The target was a DUF1499 domain-containing protein from Fusobacteriia.

Target sequence: MKYILILSLLLLVGCTPATKKETGIIQGKFYPCPTSPNCVSSMVIEKNSHYIKPIVYNNITRNLAKEKIIVILEKSKNTTIIEYNDEYIHAEVRSAFFKFIDDIEFYFPKDKNIIHVRSLARTGYSDFGVNRKRMEKIRVKFYE

Starting minibinder sequence: QEELEEELAYLEALEAQMKIMMIELARLGENGDMDPEDYEEIMDDMLRFLINIEYLIKQVKKKLKKKQ

Here is the predicted structure of the unmutated complex.
Amino acid sequence: MKYILILSLLLLVGCTPATKKETGIIQGKFYPCPTSPNCVSSMVIEKNSHYIKPIVYNNITRNLAKEKIIVILEKSKNTTIIEYNDEYIHAEVRSAFFKFIDDIEFYFPKDKNIIHVRSLARTGYSDFGVNRKRMEKIRVKFYE
Amino acid sequence: QEELEEELAYLEALEAQMKIMMIELARLGENGDMDPEDYEEIMDDMLRFLINIEYLIKQVKKKLKKKQ
């Protein structure tokens, strides 16, 4: 009984609706990361702690690169594609136990063979590096 | 001040309960009762929750010191 009540309280913290942070592309750019250590972006300078490398592709078309990302996301556990269009993909990822919501975003500029990436937590101060770790796993799968 | 002290006690109890749950999860992982990938994902999630509890505890302690 005691552990069921305490577990329920923990689940309530993890299950509360998270305020959606700004997502999308404005003039070819993601919204900036917050200052908290729960966001990574390929559009900040390399020395910034939020920096993560974009995904570079060669010898495939932009459309094929986009389709590879869609397939990876569709095969990913707890991942839901929210929207996509010609140059942009947005998905939500729910964490395994507490169901924290993270937003992941991909931008496919028409003039470069790169995929810009952003991944951020909706709640909390720190994500324990989960957003960076997830994006690096996607990078590995993209090159497979 | 009394509300802050109650909040701190709540957060510390929550931290302790999380650590107990993580010990039990580690036992399940060691016994082979759990898929290794699922174990990693759940443990990461618990560590993520724990680090945020510890951050909140730190903030409440700062507020209590400031009022002294």

All structures and binding effects described here were predicted by computation, and none was measured.

## Candidate 1: D45E and I51S

Swapping D45E and I51S into the starting design, the first parent, was predicted to be deleterious. Both positions lay on the binder's second helix. D45 had hydrogen-bonded to target S95 and to the backbone of the target loop at F97 and F98, while also lying against F100. Glutamate, one carbon longer, kept those bonds and added one to the backbone of A96, but lost F100. I51 had rested on target S126 and F128, which the smaller serine only grazed.

The binder also shifted, making new contacts elsewhere but separating its M46 from target F97. Either the longer reach at 45 or the lost hydrophobic bulk at 51 could have been responsible. The parent was retained.

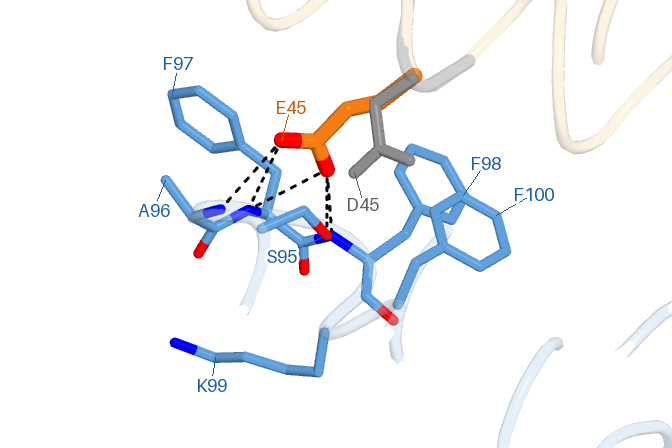
D45E beside target S95 and A96 through F100, with the old side chain in gray, the new one in orange and target residues in blue. In every panel, a dashed line is a polar contact in that particular model; the text counts only contacts that most of the models share.

## Candidate 2: Q17Y, F49Y and Y55R

Predicted binding was weaker with Q17Y, F49Y and Y55R. On the binder's first helix, Q17 had lacked a steady partner, and tyrosine reached target I6. On the second helix, F49 had sat against target V13, F98 and F100. Tyrosine kept all three and added contact with L10, including a hydrogen bond to its backbone. Arginine at 55 lay against target Y125, as the original tyrosine had.

The contacts gave no clear reason for the decline, and all three swaps were dropped. A longer list of contacts did not by itself make a better design.

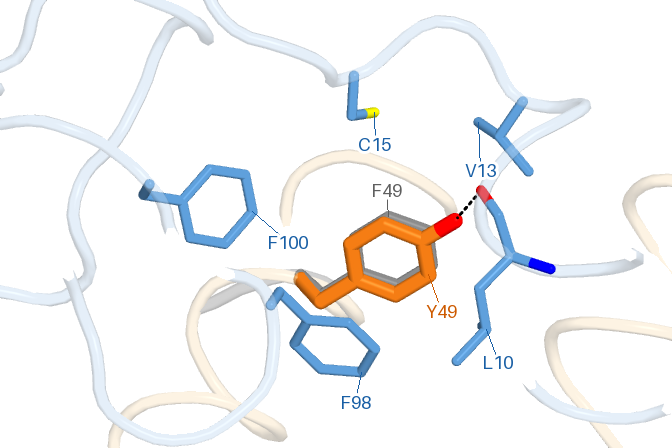
F49Y with target L10, V13, C15, F98 and F100.

## Candidate 3: L56D

The single swap L56D was predicted to be neutral. Neither leucine nor aspartate at this position, late in the binder's second helix, made lasting contact with the target. That probably explained why so sharp a change, from hydrophobic to negatively charged, mattered so little. The parent stayed as it was.

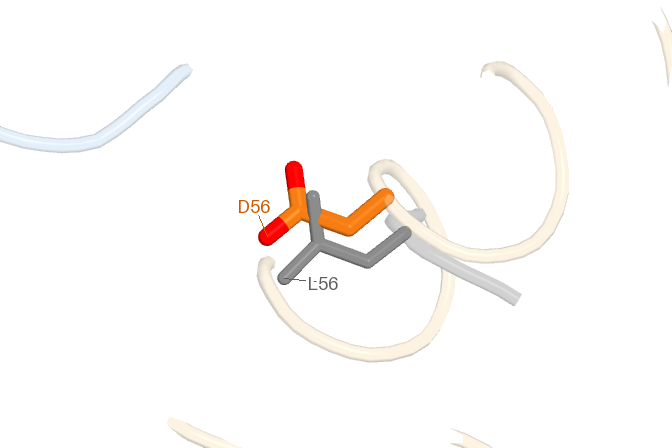
L56D, with no target residue close enough to be drawn.

## Candidate 4: D44S, L47F and N52Q

Together, D44S, L47F and N52Q, all on the binder's second helix, were predicted to be deleterious. D44 had formed a salt bridge with target K133, whereas the uncharged serine merely brushed F128. Phenylalanine at 47 met target F128, as leucine had. N52 had hydrogen-bonded to the backbone of both Y125 and S126 in a target loop. The longer glutamine touched G124 and kept only the bond to Y125, and binder I51 lost its contact with S126.

The missing salt bridge and the looser hold on this loop were both plausible causes, but their effects could not be separated. None of the swaps was kept.

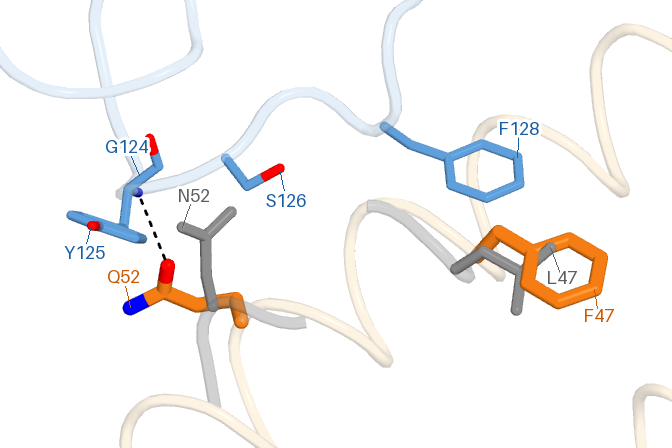
N52Q and L47F with target G124, Y125, S126 and F128.

## Candidate 5: M18L and L28M

With M18L and L28M on the binder's first helix, predicted binding was stronger. Leucine at 18 lay against target F98, as methionine had, and position 28 had no steady partner before or after. New contacts appeared elsewhere on the helix, between binder L14 and target L9 and between binder M21 and target I6.

Leucine is branched and less flexible than methionine, so it may have seated the helix more firmly against F98, although neither swap was tested alone. This candidate became the parent.

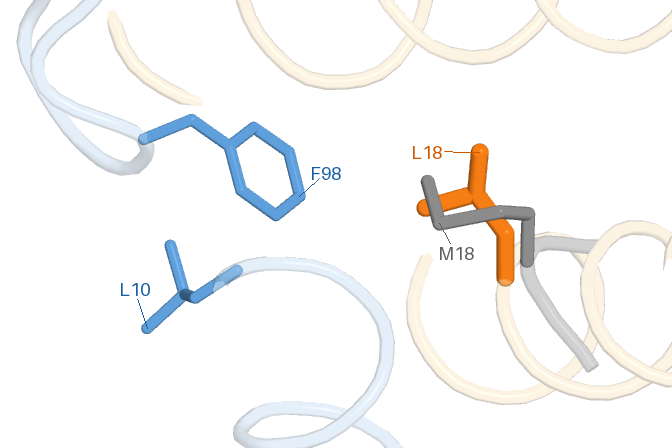
M18L with target L10 and F98.

## Candidate 6: D45L

D45L was predicted to be strongly deleterious. The binder could no longer be placed reliably on the target, so there were no new contacts to interpret. In the parent, D45 had accepted hydrogen bonds from target S95 and the backbone of F97 and F98. Leucine has a similar branched shape but no side-chain oxygen. Although the neighboring rings made this site look hydrophobic, its polar groups apparently needed a partner. The swap was discarded.

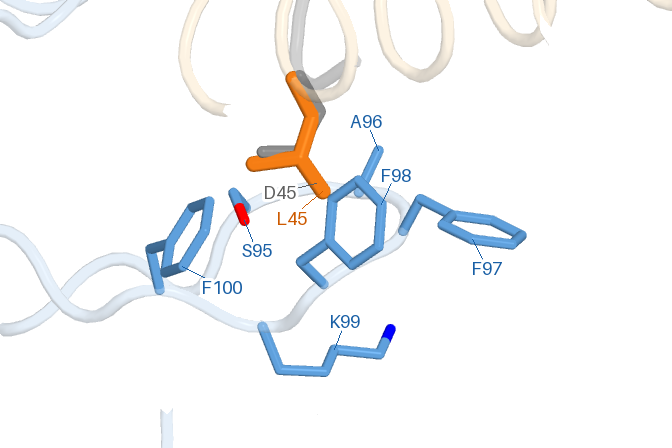
D45L laid onto the earlier design's pose, with target S95 and A96 through F100.

## Candidate 7: L18E, I42N and R48L

Predicted binding was far weaker after L18E, I42N and R48L, and no dependable binding arrangement emerged. In the parent, binder L18 and I42 had covered target F98 and F97, respectively. Binder R48, in the middle of the second helix, had lain along target F100 and D127 and formed a salt bridge with D102.

The swaps put polar groups at two positions that had faced aromatic rings and removed the charge that had paired with D102. Any of these changes might have done the damage, and the parent was kept.

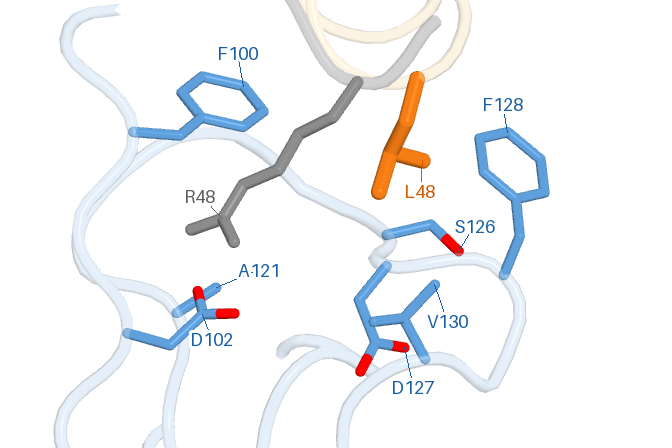
R48L with target F100, D102, A121, S126, D127, F128 and V130.

## Candidate 8: R48W

On its own, R48W was predicted to be severely deleterious, again leaving the binder's placement uncertain. Arginine had offered a slender, flexible chain to target F100 and a positive tip to D102, despite the like charge of target R134 nearby. Tryptophan has ample surface for an aromatic neighbor, but it is rigid, wide and uncharged.

Since both leucine and tryptophan lacked the charge, the salt bridge was a likely requirement, though shape may also have mattered. R48 was retained.

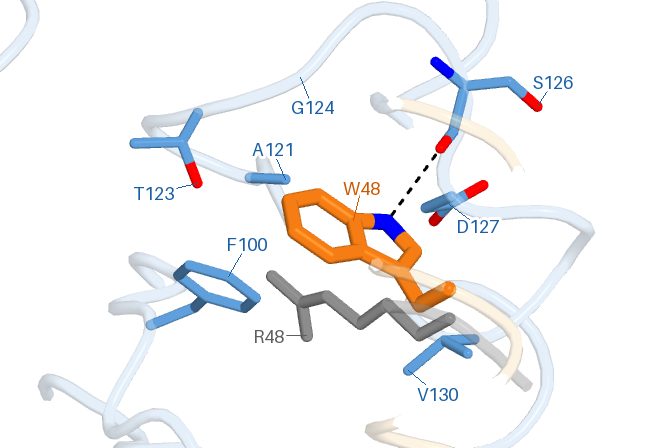
R48W with target F100, A121, T123, G124, S126, D127 and V130.

## Candidate 9: D45N

The swap D45N made predicted binding much weaker, and the model found no trustworthy position for the binder. Asparagine is almost the same size as aspartate, but it replaces one oxygen with an amide nitrogen, which donates hydrogen bonds, and it carries no charge.

Backbone NH groups, such as those of target F97 and F98, need acceptors. The result suggested that size and polarity were insufficient here and that the site favored a carboxylate. The parent was unchanged.

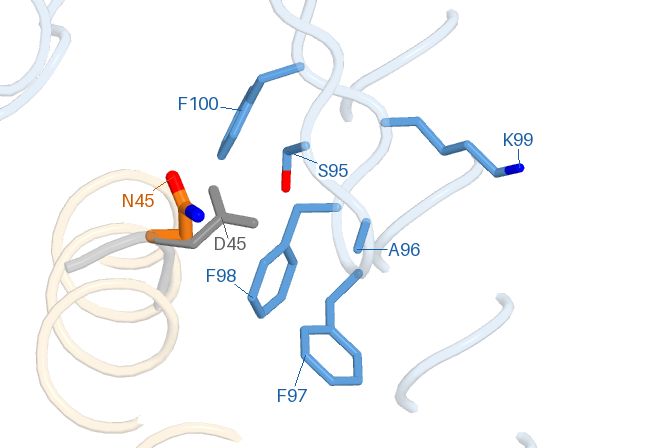
D45N with target S95 and A96 through F100.

## Candidate 10: M46F

M46F was predicted to be beneficial. On the binder's second helix, directly after D45, methionine had touched only target F97. Phenylalanine met both F97 and F98.

A broad, rigid ring probably covered this aromatic pair better than a thin, flexible chain, and it may also have helped shield the neighboring hydrogen bonds from water. Because the swap was made alone, the gain could be assigned to it. F46 was carried forward in the new parent.

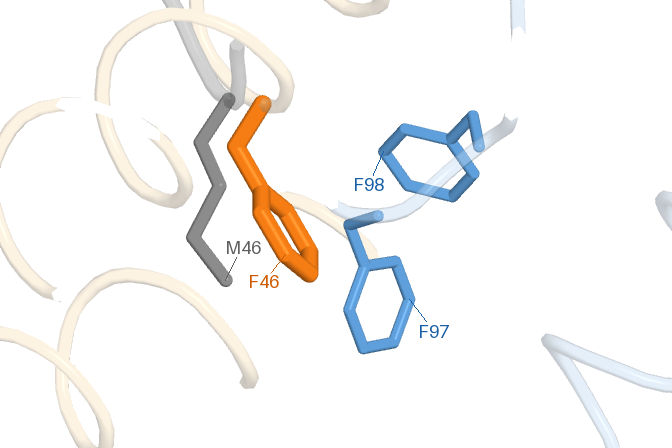
M46F with target F97 and F98.

## Candidate 11: M21Q

Predicted binding was essentially unchanged by M21Q. On the binder's first helix, methionine had rested on target F97, whereas glutamine lay against L5 near the target's N-terminus. Binder M28 and M34 also came into contact with target Y3, and the backbone of binder D35 hydrogen-bonded to it.

These additions may have offset the loss, or F97 may already have been covered well enough by binder I42 and F46. The candidate did not replace the parent.

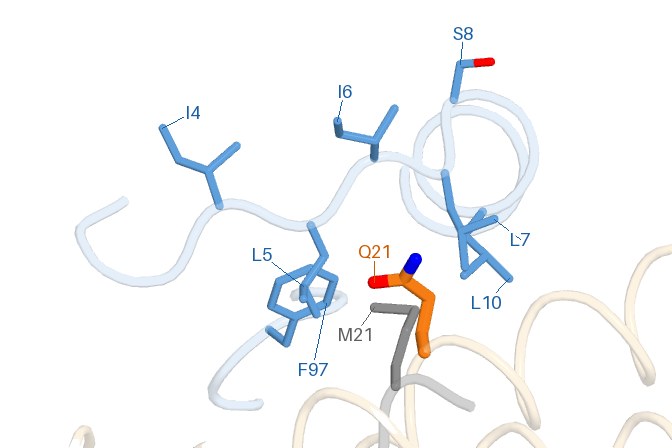
M21Q with target I4 through S8, L10 and F97.

## Candidate 12: L14Y, E24R and E37L

The combination of L14Y, E24R and E37L was predicted to be deleterious. On the binder's first helix, L14 had no steady contact in this parent, and tyrosine added a hydrogen bond to the backbone of target I6. Position 24 remained unengaged. On the second helix, E37 had just reached target K77, and leucine had no regular partner. Binder I51 also lost its contact with target F128.

That loss may have contributed, as may the removal of two negative charges from a binder facing several lysines, but the contacts did not settle the cause. The swaps were set aside.

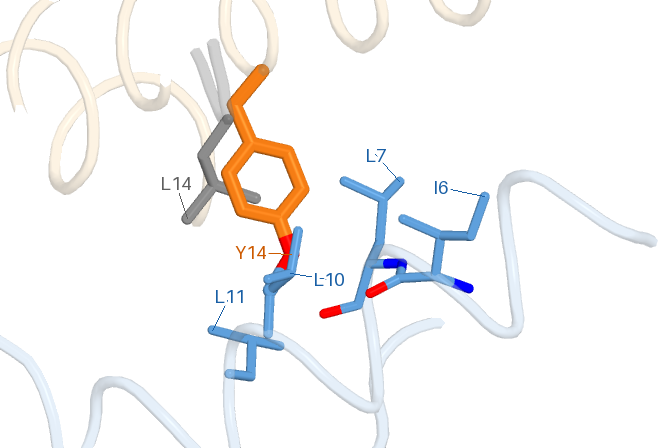
L14Y with target I6, L7, L10 and L11.

## Candidate 13: E41R and I42Q

E41R and I42Q, early in the binder's second helix, gave far weaker predicted binding. E41 had formed a salt bridge with target K77, and arginine put a positive charge near that lysine. I42 had lain against target F97, while glutamine made only glancing contact with A96 and F97. Farther along the helix, binder I51 again came away from target F128.

Charge repulsion and poorer hydrophobic cover were both reasonable explanations. Both polar replacements for I42 had now accompanied large predicted losses, though always with other swaps. The parent stood.

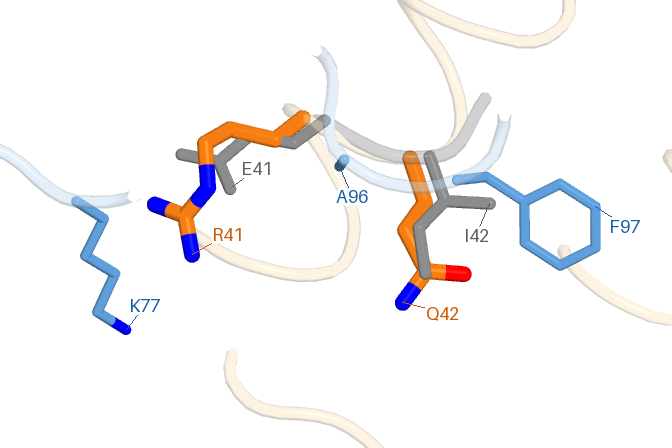
E41R and I42Q with target K77, A96 and F97.

## Candidate 14: D38R

The predicted effect of D38R was neutral. Aspartate, near the start of the binder's second helix, had also formed a salt bridge with target K77. Arginine gave this up and lightly touched A96.

Unlike arginine at 41, it did not settle close to the lysine's charge. The bridge from D38 was evidently dispensable in this parent, perhaps because binder E41 could still pair with K77. The swap was not adopted.

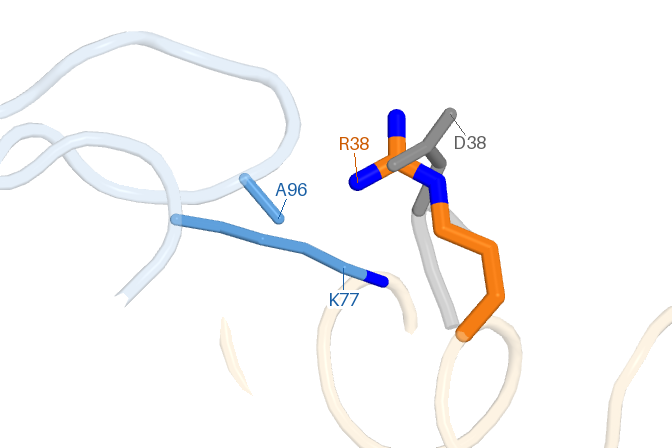
D38R with target K77 and A96.

## Candidate 15: E24D

E24D left predicted binding about where it had been. The swap shortened a side chain on the binder's first helix while preserving its charge, and neither version had a steady target contact. There was probably little at the interface for it to alter, and the parent kept E24.

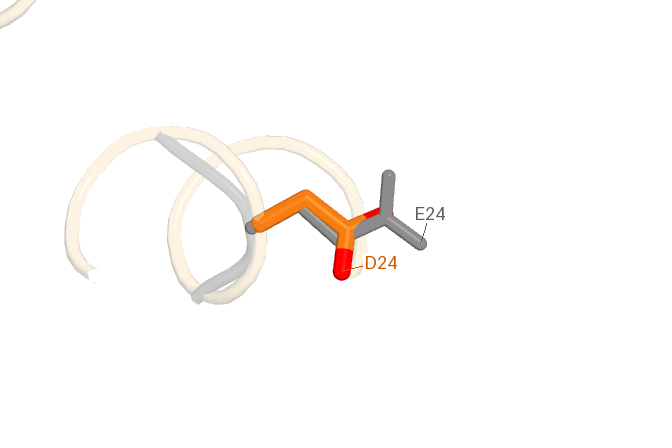
E24D, with the old binder laid onto the new pose and no target residue near enough to be drawn.

## Candidate 16: D45H

D45H was predicted to be highly deleterious, with no reliable model of the complex. Histidine can form hydrogen bonds, but its ring is bulkier than aspartate and lacks the negative charge. It presumably could not reproduce the bonds to target S95 and the backbone of F97 and F98.

Among the replacements at 45, only glutamate had preserved those bonds, which again pointed to the carboxylate. D45 stayed.

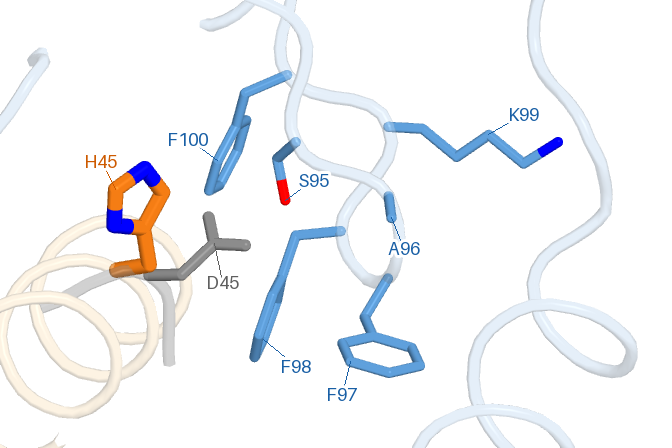
D45H with target S95 and A96 through F100.

## Candidate 17: M21Q, E41D and L56D

Combining M21Q, E41D and L56D was predicted to be beneficial. Binder residue 21 moved from target F97 to I6. At 41, the shorter aspartate kept the negative charge but changed salt-bridge partners, from K77 in a target loop to K137 in a target helix. Position 56 still had no steady contact. Elsewhere, binder L14 met target L10, while binder M34 and the backbone of D35 engaged target Y3.

M21Q and L56D had each been predicted neutral alone, the latter in an earlier parent. E41D was therefore a tempting explanation, but it was never isolated, and the swaps may have acted together. All three entered the new parent.

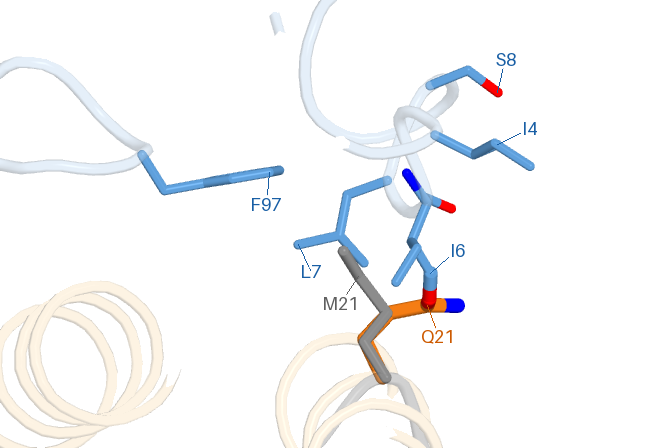
M21Q with target I4, I6, L7, S8 and F97.

## Candidate 18: Y10F, Q17S and F49H

Predicted binding was neither clearly stronger nor weaker with Y10F, Q17S and F49H. On the binder's first helix, Y10 had skimmed target V13 and Q17 had skimmed L7 and L10. Their replacements gave up these marginal contacts. Histidine at 49 lay against target F98 and F100, just as phenylalanine had.

A smaller, more polar ring thus seemed tolerable at 49, at least in this combination. The parent was retained.

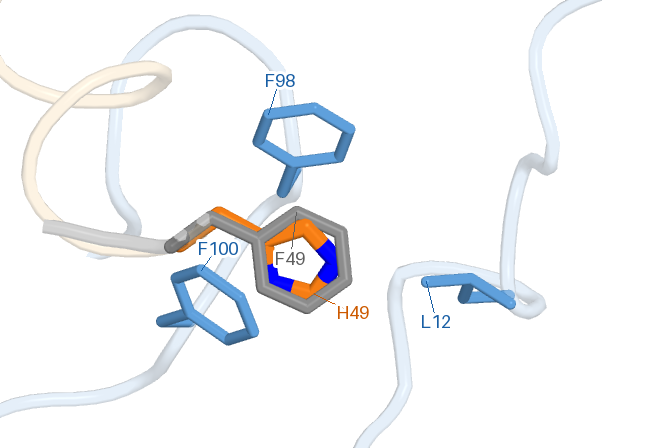
F49H with target L12, F98 and F100.

## Candidate 19: L14M, D33E and L47F

L14M, D33E and L47F were together predicted to be neutral. Binder L14 had rested on target L10, while methionine only grazed L9. In the loop between the binder's helices, both aspartate and glutamate at 33 made slight contact with target Y3. Phenylalanine at 47 preserved the contact with target F128.

Its tolerance here hinted that the predicted loss in candidate 4 owed more to D44S or N52Q, although the parents differed. These swaps were not carried forward.

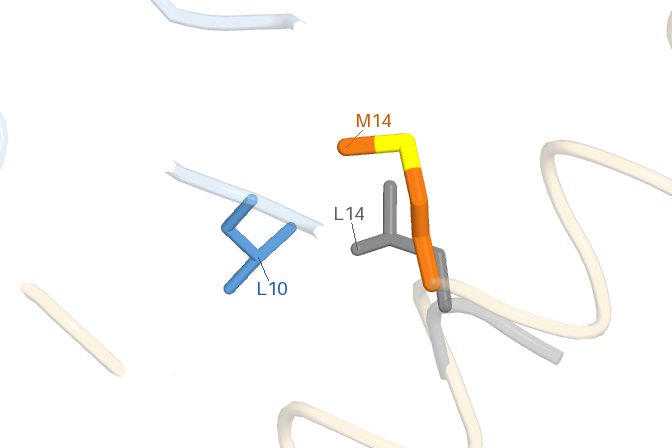
L14M with target L10.

## The resulting design

Candidate 17 was the best design overall, with far stronger predicted binding than the start and a confidently modelled interface. It carried M18L, M21Q, L28M, E41D, M46F and L56D.

Final sequence: QEELEEELAYLEALEAQLKIQMIELARMGENGDMDPEDYEDIMDDFLRFLINIEYDIKQVKKKLKKKQ

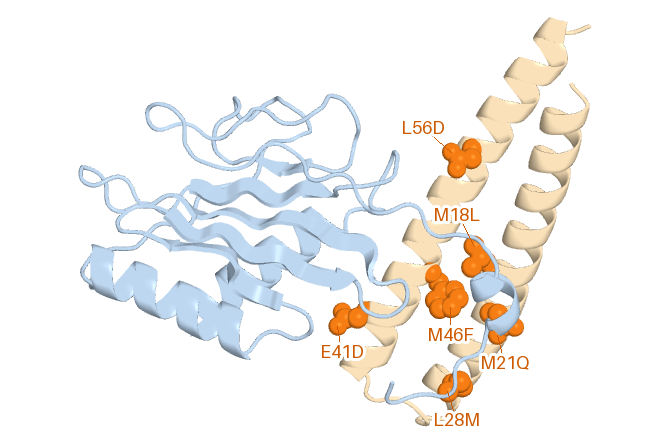
The whole final complex, with the target in pale blue, the binder in pale orange and side chains that differ from the start as orange spheres.

## What the predictions favored

The binder's second helix carried most of the interface, and the clearest preferences were at 45 and 48. The predictions favored aspartate at 45, accepting hydrogen bonds from target S95 and the backbone of F97 and F98, and arginine at 48, lying along target F100 and pairing with D102. Around them they favored hydrophobic cover for the target's aromatic rings: phenylalanine at 46 against F97 and F98, isoleucine at 42 against F97, and a ring at 49 against F98 and F100.

Evidence for the flanks came mainly from combined swaps. It supported acidic residues at binder 41 and 44 facing the target's lysines, leucine or phenylalanine at 47 against target F128, isoleucine at 51, and asparagine at 52 to bond with the backbone of target Y125 and S126. Binder positions 21, 24, 38 and 56 each tolerated a single swap.

The changes to avoid, by these predictions, were losing the carboxylate at 45 or the arginine at 48 and, less certainly, placing a positive charge at 41 or a polar residue at 42. Extra contacts with the target's N-terminal segment varied between candidates and did not reliably bring stronger predicted binding.